A site built from a strand and neighbouring loops poses a mixed chemical problem: a binder must cover nonpolar side chains while accommodating charged groups and backbone atoms that would otherwise bond to water. Here the site belongs to a lipocalin-like domain-containing protein from a Methylococcaceae bacterium, and the binder is an antibody Fv. Every structure and every effect on binding described here comes from computation, not from experiment.

The target sequence is: MKFIKLIIITSLMVPFTANAETALNQSDILGSWNLNWEANNPTGEGANSGSNFETTWSFKSDGSMTSSSINFDPNTRVKNFSATLKYRIEDGKLIKQVAPGRSTEDSCAAVEMNGSDLLLKCRFRYFSLTKK

The starting design is: VH: EVQLVESGGNLVQPGGSLRLSCEVSGFRLSDYDMSWVRQAPGQGLEWLSIIYVDGEISYAESVKDRFTISRPDSKNTLYLQMNSLRAEDTGTYFCARALSKYILAMDVWGQGTTVTVSS VL: DIQMTQSPSSLSASVGDRVTITCQASQDISNNLNWYQQKPGKAPKLLIYGASNLDTGVSSKFSGSGSGTHFTLTISSLQPEDIATYYCQQYESIPLSFGGGTKVEIK

Structure prediction before any mutation:
């Protein structure tokens, strides 16, 4: 699966055609997703790589999601954490709280969705996700 | 070593102004959400303001329109401009760093600077 | 706005006692709750974040539990260095808010 993600990143250099903001339904995102990377670009170049974090986004039908991280770095201050955010689907886009305690929302379009892989384009960042 | 050092606390008359500074070291200020928290003598903690990594700002209602948080790009210093000060603004003012953008837990605090608003 | 009610407001206990402090939120905050220790004349120190996660370097005598609206901080064996005021703080929504504090003393 991580192998396939690297190959898919290479395939993302082949046009994800400009057709590709796919309208999301809630059913498309329910459940748990591994966060592969986040970056200011659609290919993941310069993304945080050397982190010992594994991050999971989990979407529930009640309009809540969690961001849960497991940190394997024995020297880190933060070992495990989880945050709960509100989300909804509007006009085919994922609308989510940016972080707990903020009313500011992020608006994310699916710029690739193929089987278990999802690339979200949000206000300032791209998020690459793989369904668990 | 990660440190926050507040300064600028003083005695001031009601209606006066003060600017508090929070100098940071050991981390890049622009990478973290930052907060001001105050404590009146003998009282509990009161959150005042936060500036997020993306530049958005929120204030407690008690200080909205009187206080301004800022984080100029060229300095590693957080500021709190306080105008129209009232007796109830008397207290110790702390700057604090949030643990992460998802966990608004203040994991680093300064020692505080004391503001007294009195005639 | 979310009100945080801490109880008790103060307590005295003997060295070695198990101490429990509670914090109640006026609405569901999930696990978005932190605990701080503040010794006299000092800045607050983070103990527990996200209801139950111990901050690095904090003694395992401290533990946190709860979700939703009811939360507890437990000190398993009270020692003199634990004399402090303890605060809960929610981060479910702005404005962030603290409980009123619990002052812990040794008999």
């Amino acid at each position: 699966m991580k192998f396939i993600k690297l190959i898919i990143i290479t395939s993302l250099m082949v046009p994800f055609t400009a057709n590709a903001e796919t309208a999301l339904n809630q059913s498309d995102i329910l459940g748990s997703w591994n966060l592969n990377w986040e970056a200011n670009n659609p290919t993941g170049e310069g993304a945080n790589s050397g982190s010992n974090f594994e991050t999971t986004w989990s979407f529930k039908s009640d309009g809540s999601m969690t961001s849960s991280s497991i940190n394997f770095d024995p020297n880190t201050r933060v070992k495990n954490f989880s945050a709960t955010l509100k989300y909804r689907i509007e006009d085919g886009k994922l609308i989510k709280q940016v972080a707990p305690g903020r009313s500011t929302e992020d608006s994310c379009a699916a710029v690739e969705m193929n089987g278990s892989d999802l690339l979200l384009k949000c206000r300032f960042r791209y998020f690459s996700l793989t369904k668990k | 070593e990660v440190q926050l050092v507040e300064s600028g606390g003083n005695l001031v008359q009601p209606g006066g102004s003060l600017r508090l500074s929070c100098e940071v070291s050991g981390f890049r200020l622009s990478d973290y959400d930052m907060s001001w928290v105050r404590q009146a003598p003998g009282q509990g903690l009161e959150w005042l303001s936060i500036i997020y990594v993306d530049g958005e700002i929120s204030y407690a209602e008690s200080v909205k329109d009187r206080f301004t948080i800022s984080r100029p790009d060229s300095k590693n210093t957080l500021y709190l401009q306080m105008n129209s000060l009232r007796a109830e603004d008397t207290g110790t003012y702390f700057c604090a760093r949030a643990l992460s953008k998802y966990i608004l837990a203040m994991d680093v605090w300064g020692q505080g600077t004391t503001v007294t608003v009195s005639s | 706005d979310i009100q945080m009610t801490q109880s008790p407001s103060s307590l005295s206990a003997s060295v070695g006692d198990r101490v429990t402090i509670t914090c109640q939120a006026s609405q569901d905050i999930s696990n978005n709750l932190n605990w701080y220790q503040q010794k006299p004349g000092k800045a607050p120190k983070l103990l527990i974040y996200g209801a139950s996660n111990l901050d690095t370097g904090v003694s395992s005598k401290f533990s946190g539990s709860g979700s939703g609206t009811h939360f507890t901080l437990t000190i398993s064996s009270l020692q003199p260095e634990d004399i402090a005021t303890y605060y809960c703080q929610q981060y479910e929504s702005i404005p962030l808010s603290f409980g009123g504090g619990t002052k812990v003393e040794i008999k």

Heavy- and light-chain residues carry the prefixes H: and L:, and target residues carry none. Numbering is sequential along each chain. The starting design, which has no reliably modelled position on the target, is the first running best.

The variant H:Y52F + H:Y102R is predicted to be harmful. It removes a hydroxyl from CDR-H2 and replaces an aromatic ring in CDR-H3 with a positive charge. Neither it nor the starting design can be placed with confidence, so contacts cannot explain the loss.

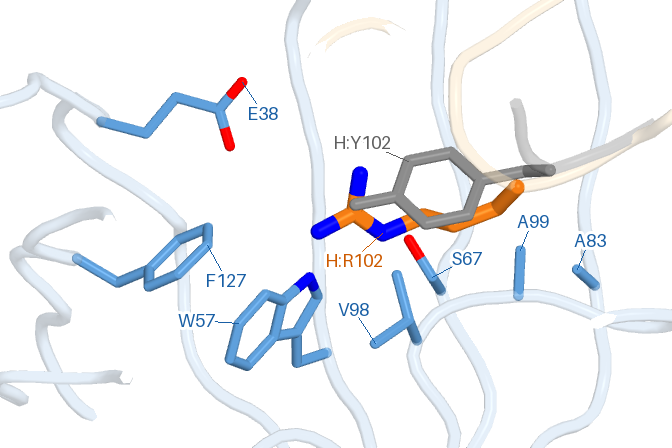
H:Y102R is shown with target residues including A83, V98 and A99, with the old side chain gray, the new one orange and the target's residues blue. Here and below, any dashes link polar atoms that lie close in one sampled model; the text counts only contacts that most of the models share.

With H:Y102K + L:Y91N, computed binding goes down. Both third CDR loops give up a tyrosine, one for a flexible cation and the other for a small amide. Lost aromatic surface may matter, but the pose remains uncertain, and the starting design stays.

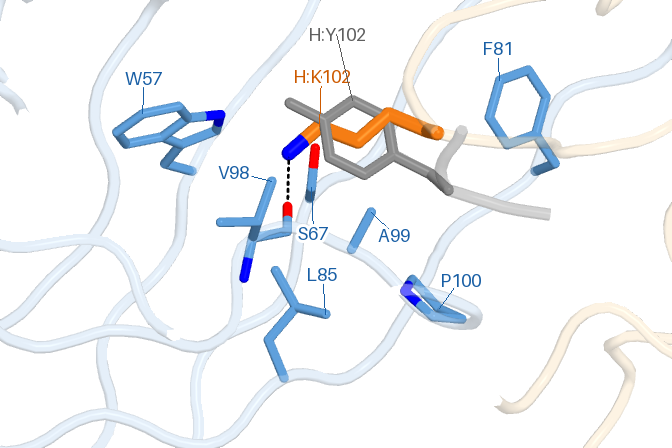
H:Y102K is shown with target residues including F81, A99 and P100.

L:N32Q is a predicted gain and becomes the running best. The complex now has a credible pose, in which this CDR-L1 glutamine hydrogen-bonds to the backbone of T84 and rests against T84 and P100. Glutamine is one methylene longer than asparagine, which plausibly lets the same amide group reach the target strand.

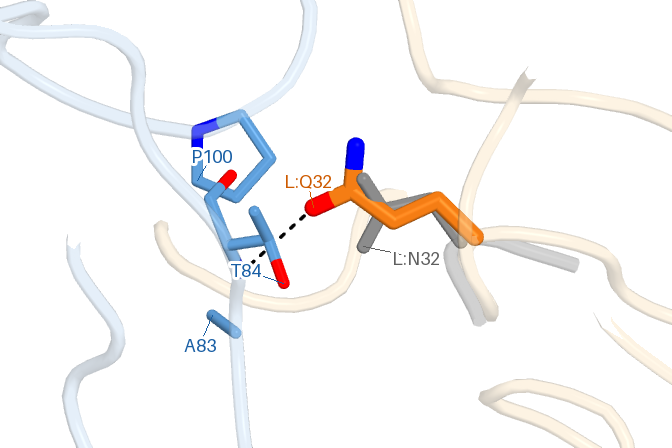
L:N32Q is shown with A83, T84 and P100.

Predicted affinity increases with L:E92D + L:I94T, and both CDR-L3 edits are carried forward. The shorter L:D92 gives up a salt bridge with K86, while both positions retain their backbone hydrogen bonds to G101. L:T94 adds a hydrogen bond to the G101 backbone that an isoleucine side chain cannot make. Elsewhere, H:L99 comes to lie against R77 and H:I103 against V78. The new hydroxyl is a plausible contributor, although neither edit is tested alone.

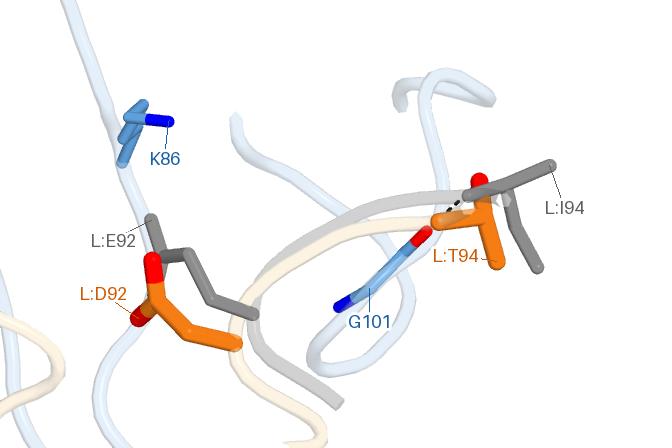
L:E92D + L:I94T is shown with K86 and G101.

H:S58D + H:S100I + L:D55Y is superior by the score and becomes the running best. In CDR-H3, a serine with no persistent contact gives way to an isoleucine that covers V78 and F81. In CDR-L2, a salt bridge to R77 is replaced by a glancing tyrosine contact, while H:58 has no lasting partner before or after. H:E56 shifts its packing from R102 to T104, H:K101 meets A99, and L:N31 bonds to the S82 backbone; H:I103 loses its packing against V78, as does H:D107 against R77. Burial of nonpolar surface may outweigh the lost ion pair, but the credit belongs to the set.

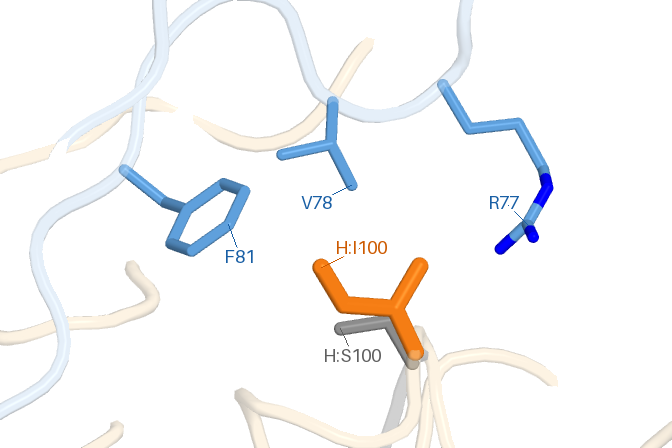
H:S100I is shown with R77, V78 and F81.

H:Y52D + H:D54R is a large predicted loss. In the running best, CDR-H2 surrounds R102, with H:Y52 lying against it and both H:D54 and H:E56 forming salt bridges. The new H:D52 also pairs with R102, but H:R54 sits against F124, close to the like charge of R123. H:E56 moves its salt bridge to R123 while gaining a backbone hydrogen bond to R102, and L:N31 releases S82. The new ion pair apparently cannot make up for the repulsion and the dismantled arrangement.

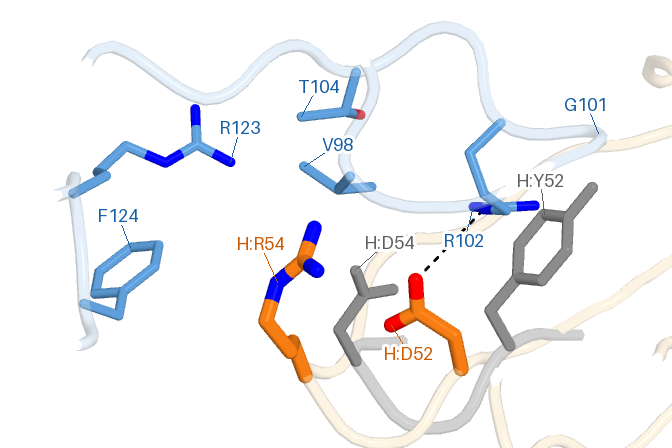
H:Y52D + H:D54R is shown with target residues including R102, R123 and F124.

For H:D54R + L:Y49W, computed binding goes down sharply. The first edit puts a positive charge where an acid pairs with R102. The second enlarges a framework tyrosine that touches V78 and hydrogen-bonds to the N80 backbone. Either could be responsible, and the variant has no dependable pose to help distinguish them.

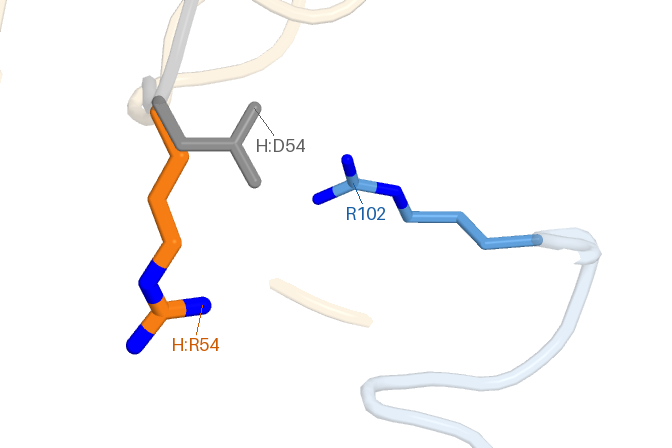
H:D54R is shown with R102, with the variant overlaid on the earlier design's pose.

L:S93L is predicted to be harmless, but offers no clear advantage and is not kept. Serine and leucine alike only graze G101, which suggests that this CDR-L3 side chain matters little even though both its neighbours bond to the target.

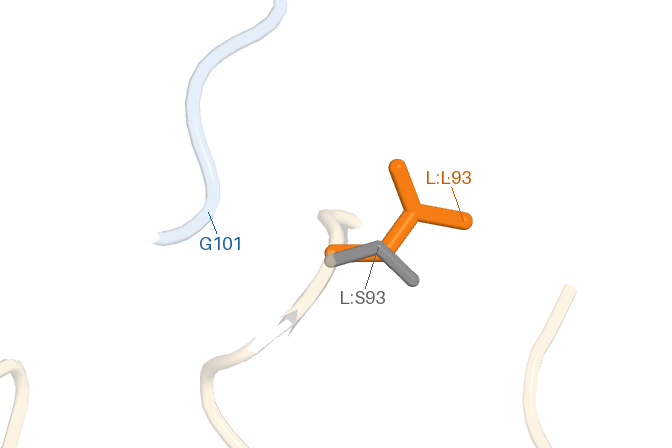
L:S93L is shown with G101.

H:D54R + L:Y49W + L:Y55D is far inferior by the score. It repeats the earlier pair of edits opposite R102, V78 and N80, and restores the aspartate that once paired with R77. That restoration does not rescue the pair, and the new contacts cannot be assigned with confidence.

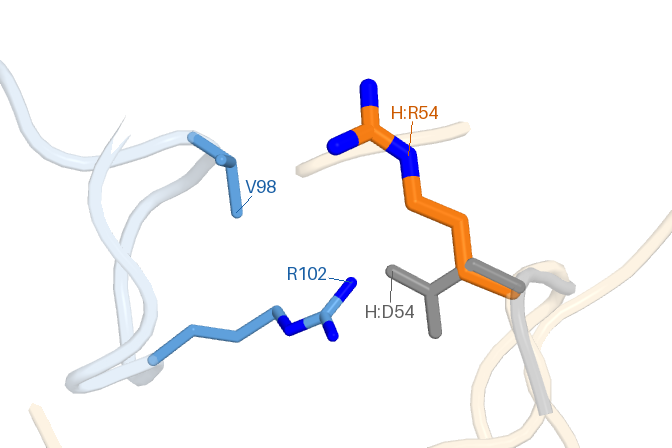
H:D54R is shown with V98 and R102, superimposed on the earlier design's pose.

Predicted affinity decreases greatly with H:Y32F + H:D54N + L:Y49R, and no reliable pose emerges. H:Y32 in CDR-H1 only brushes R77, so the other edits are the likelier causes. Asparagine preserves the size of H:D54 but lacks the charge for a salt bridge with R102, while arginine at L:49 puts a cation where a ring covers the nonpolar V78.

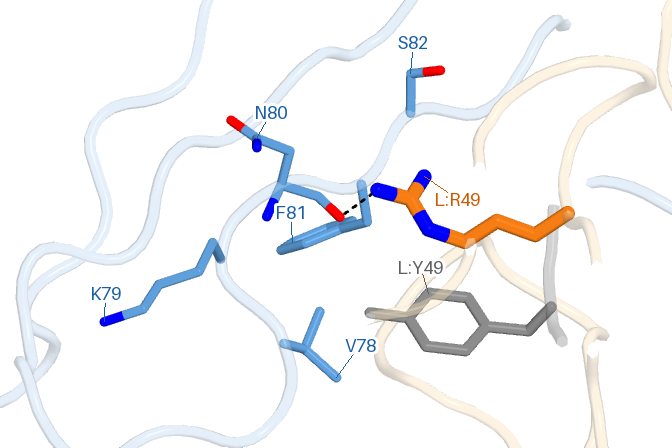
L:Y49R is shown with the target segment from V78 to S82.

H:Y52F + H:E56N + L:S30G is predicted to be very harmful. In the running best, H:E56 pairs with R102 and hydrogen-bonds to T104, L:S30 hydrogen-bonds to T84, and H:Y52 flanks R102. The variant cannot be placed reliably, but stripping an acid and two hydroxyls plausibly weakens polar contacts on both chains.

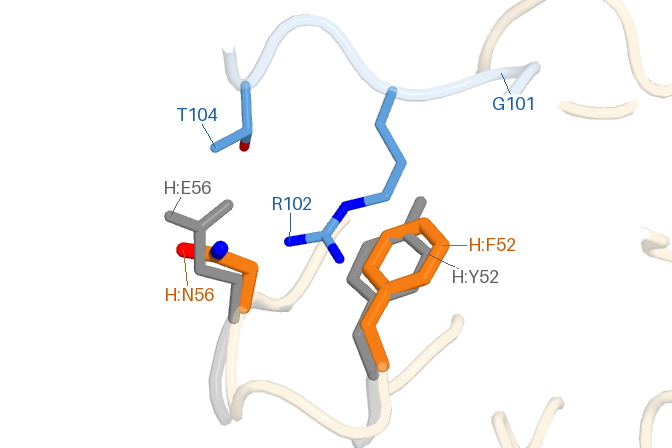
H:Y52F + H:E56N is shown with G101, R102 and T104, overlaid on the earlier design's pose.

H:Y52F + L:Y49L + L:T94N brings a large predicted loss and leaves the pose unresolved. Leucine could still cover V78, but its side chain cannot bond to the N80 backbone. Asparagine changes the geometry of the polar group offered to G101, and the ring beside R102 again loses its hydroxyl. These effects cannot be separated.

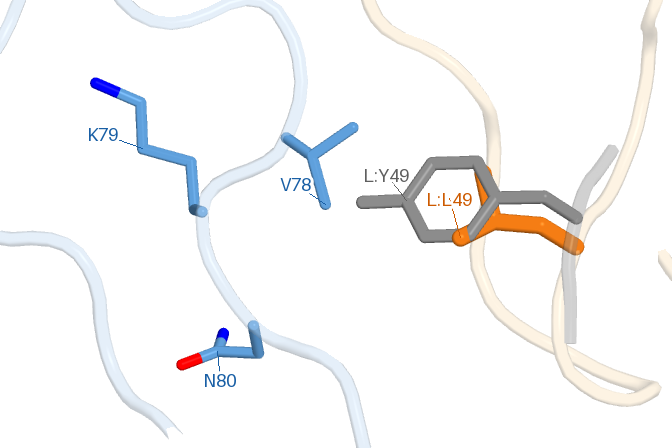
L:Y49L is shown with V78, K79 and N80.

With H:Y52D + L:Y49W, computed binding goes down steeply. One edit removes the ring against R102, and the other replaces the phenol serving V78 and N80 with a bulkier indole. Without a trustworthy pose, the result suggests only that extra negative charge near R102 does not compensate for the two tyrosines.

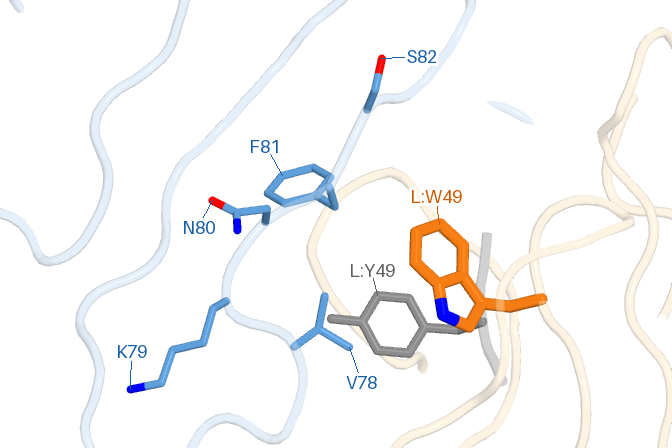
L:Y49W is shown with the target segment from V78 to S82.

H:I103H is far inferior by the score. Histidine touches F81 just as isoleucine does, but its CDR-H3 neighbours lose contacts: H:Y102 with F81 and P100, and H:K101 with A99. New packing of H:E56 against R102, L:Y49 against N80 and L:Y55 against R77 does not offset this. The single edit suggests that a branched aliphatic side chain seats the loop on this nonpolar patch better than a polar ring does.

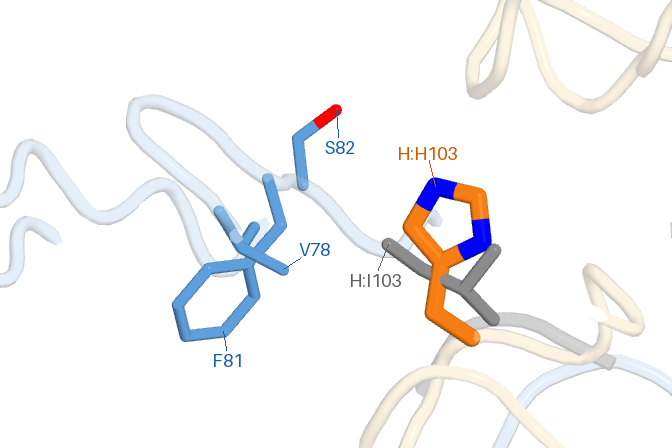
H:I103H is shown with V78, F81 and S82.

H:A98P + L:Y49W is predicted to be strongly harmful. Tryptophan covers V78 and F81 but forfeits the tyrosine's bond to the N80 backbone. H:98 has no stable target contact as either residue, although proline may constrain CDR-H3. H:I100 reaches F53 and L:D92 pairs with K86, whereas H:E56 loses its packing against T104, H:K101 leaves A99 and L:N31 releases S82. The added nonpolar contact seems not to repay these disruptions.

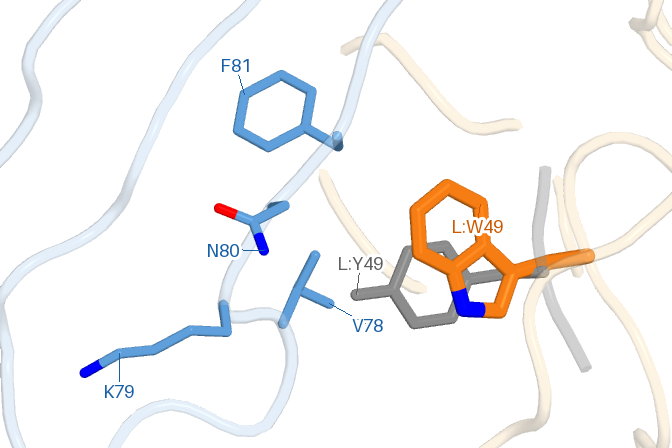
L:Y49W is shown with V78, K79, N80 and F81.

For H:Y32R + H:I100V + L:Y49W, predicted affinity decreases sharply, and the running best stands. The edits introduce a cation near R77, shorten the side chain covering V78 and F81, and remove the hydroxyl offered to N80. Each is a plausible liability, but the modelled complex is too uncertain to say which matters most.

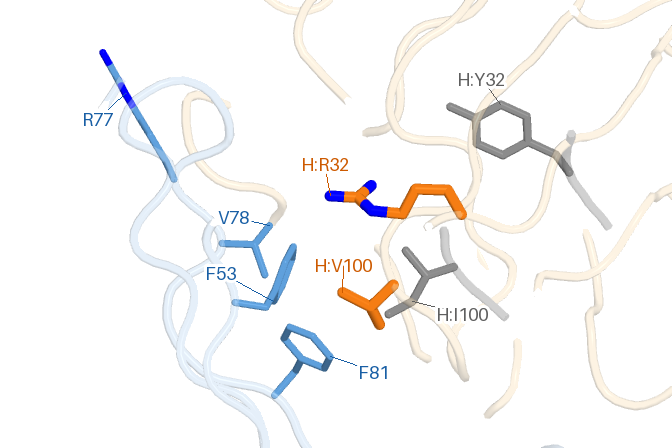
H:Y32R + H:I100V is shown with F53, R77, V78 and F81.

The best design overall carries H:S58D + H:S100I + L:N32Q + L:D55Y + L:E92D + L:I94T. It is far superior to the starting design by the score, and its interface is modelled with confidence.

Its sequence is: VH: EVQLVESGGNLVQPGGSLRLSCEVSGFRLSDYDMSWVRQAPGQGLEWLSIIYVDGEIDYAESVKDRFTISRPDSKNTLYLQMNSLRAEDTGTYFCARALIKYILAMDVWGQGTTVTVSS VL: DIQMTQSPSSLSASVGDRVTITCQASQDISNQLNWYQQKPGKAPKLLIYGASNLYTGVSSKFSGSGSGTHFTLTISSLQPEDIATYYCQQYDSTPLSFGGGTKVEIK

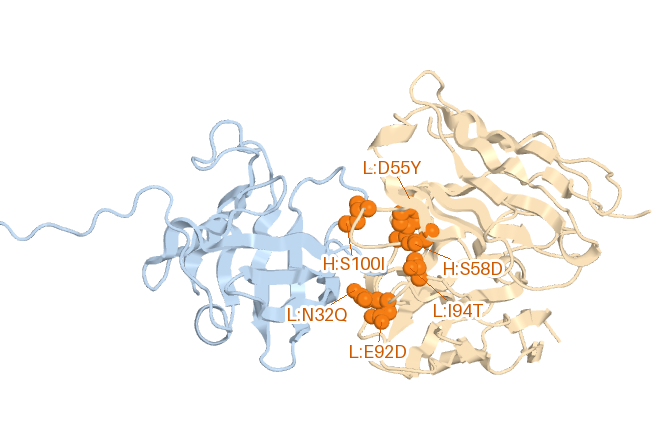
The whole final complex is shown with the target pale blue, the binder pale orange and the side chains that differ from the start as orange spheres.

The predictions favor a binder that matches each part of this site with its own chemistry. The nonpolar surface of V78, F81, A83, A99 and P100 suits aliphatic side chains at H:99, H:100 and H:103 and an aromatic ring at H:102. Exposed target backbone suits neutral hydrogen-bonding groups of sufficient reach: L:Q32 for T84, L:N31 for S82, L:Y49 for N80 and L:T94 for G101, which the CDR-L3 backbone also holds. The arginines suit acids, with H:D54 and H:E56 engaging R102 beside H:Y52, and H:D107 engaging R77.

Single edits support glutamine over asparagine at L:32 and isoleucine over histidine at H:103, and show that L:93 tolerates leucine; the other preferences rest on combined edits and modelled contacts. Within those limits, the predictions argue against reversing or neutralising the CDR-H2 acids that face R102, replacing H:Y52 or L:Y49, and putting polar side chains in place of the nonpolar ones that cover F81.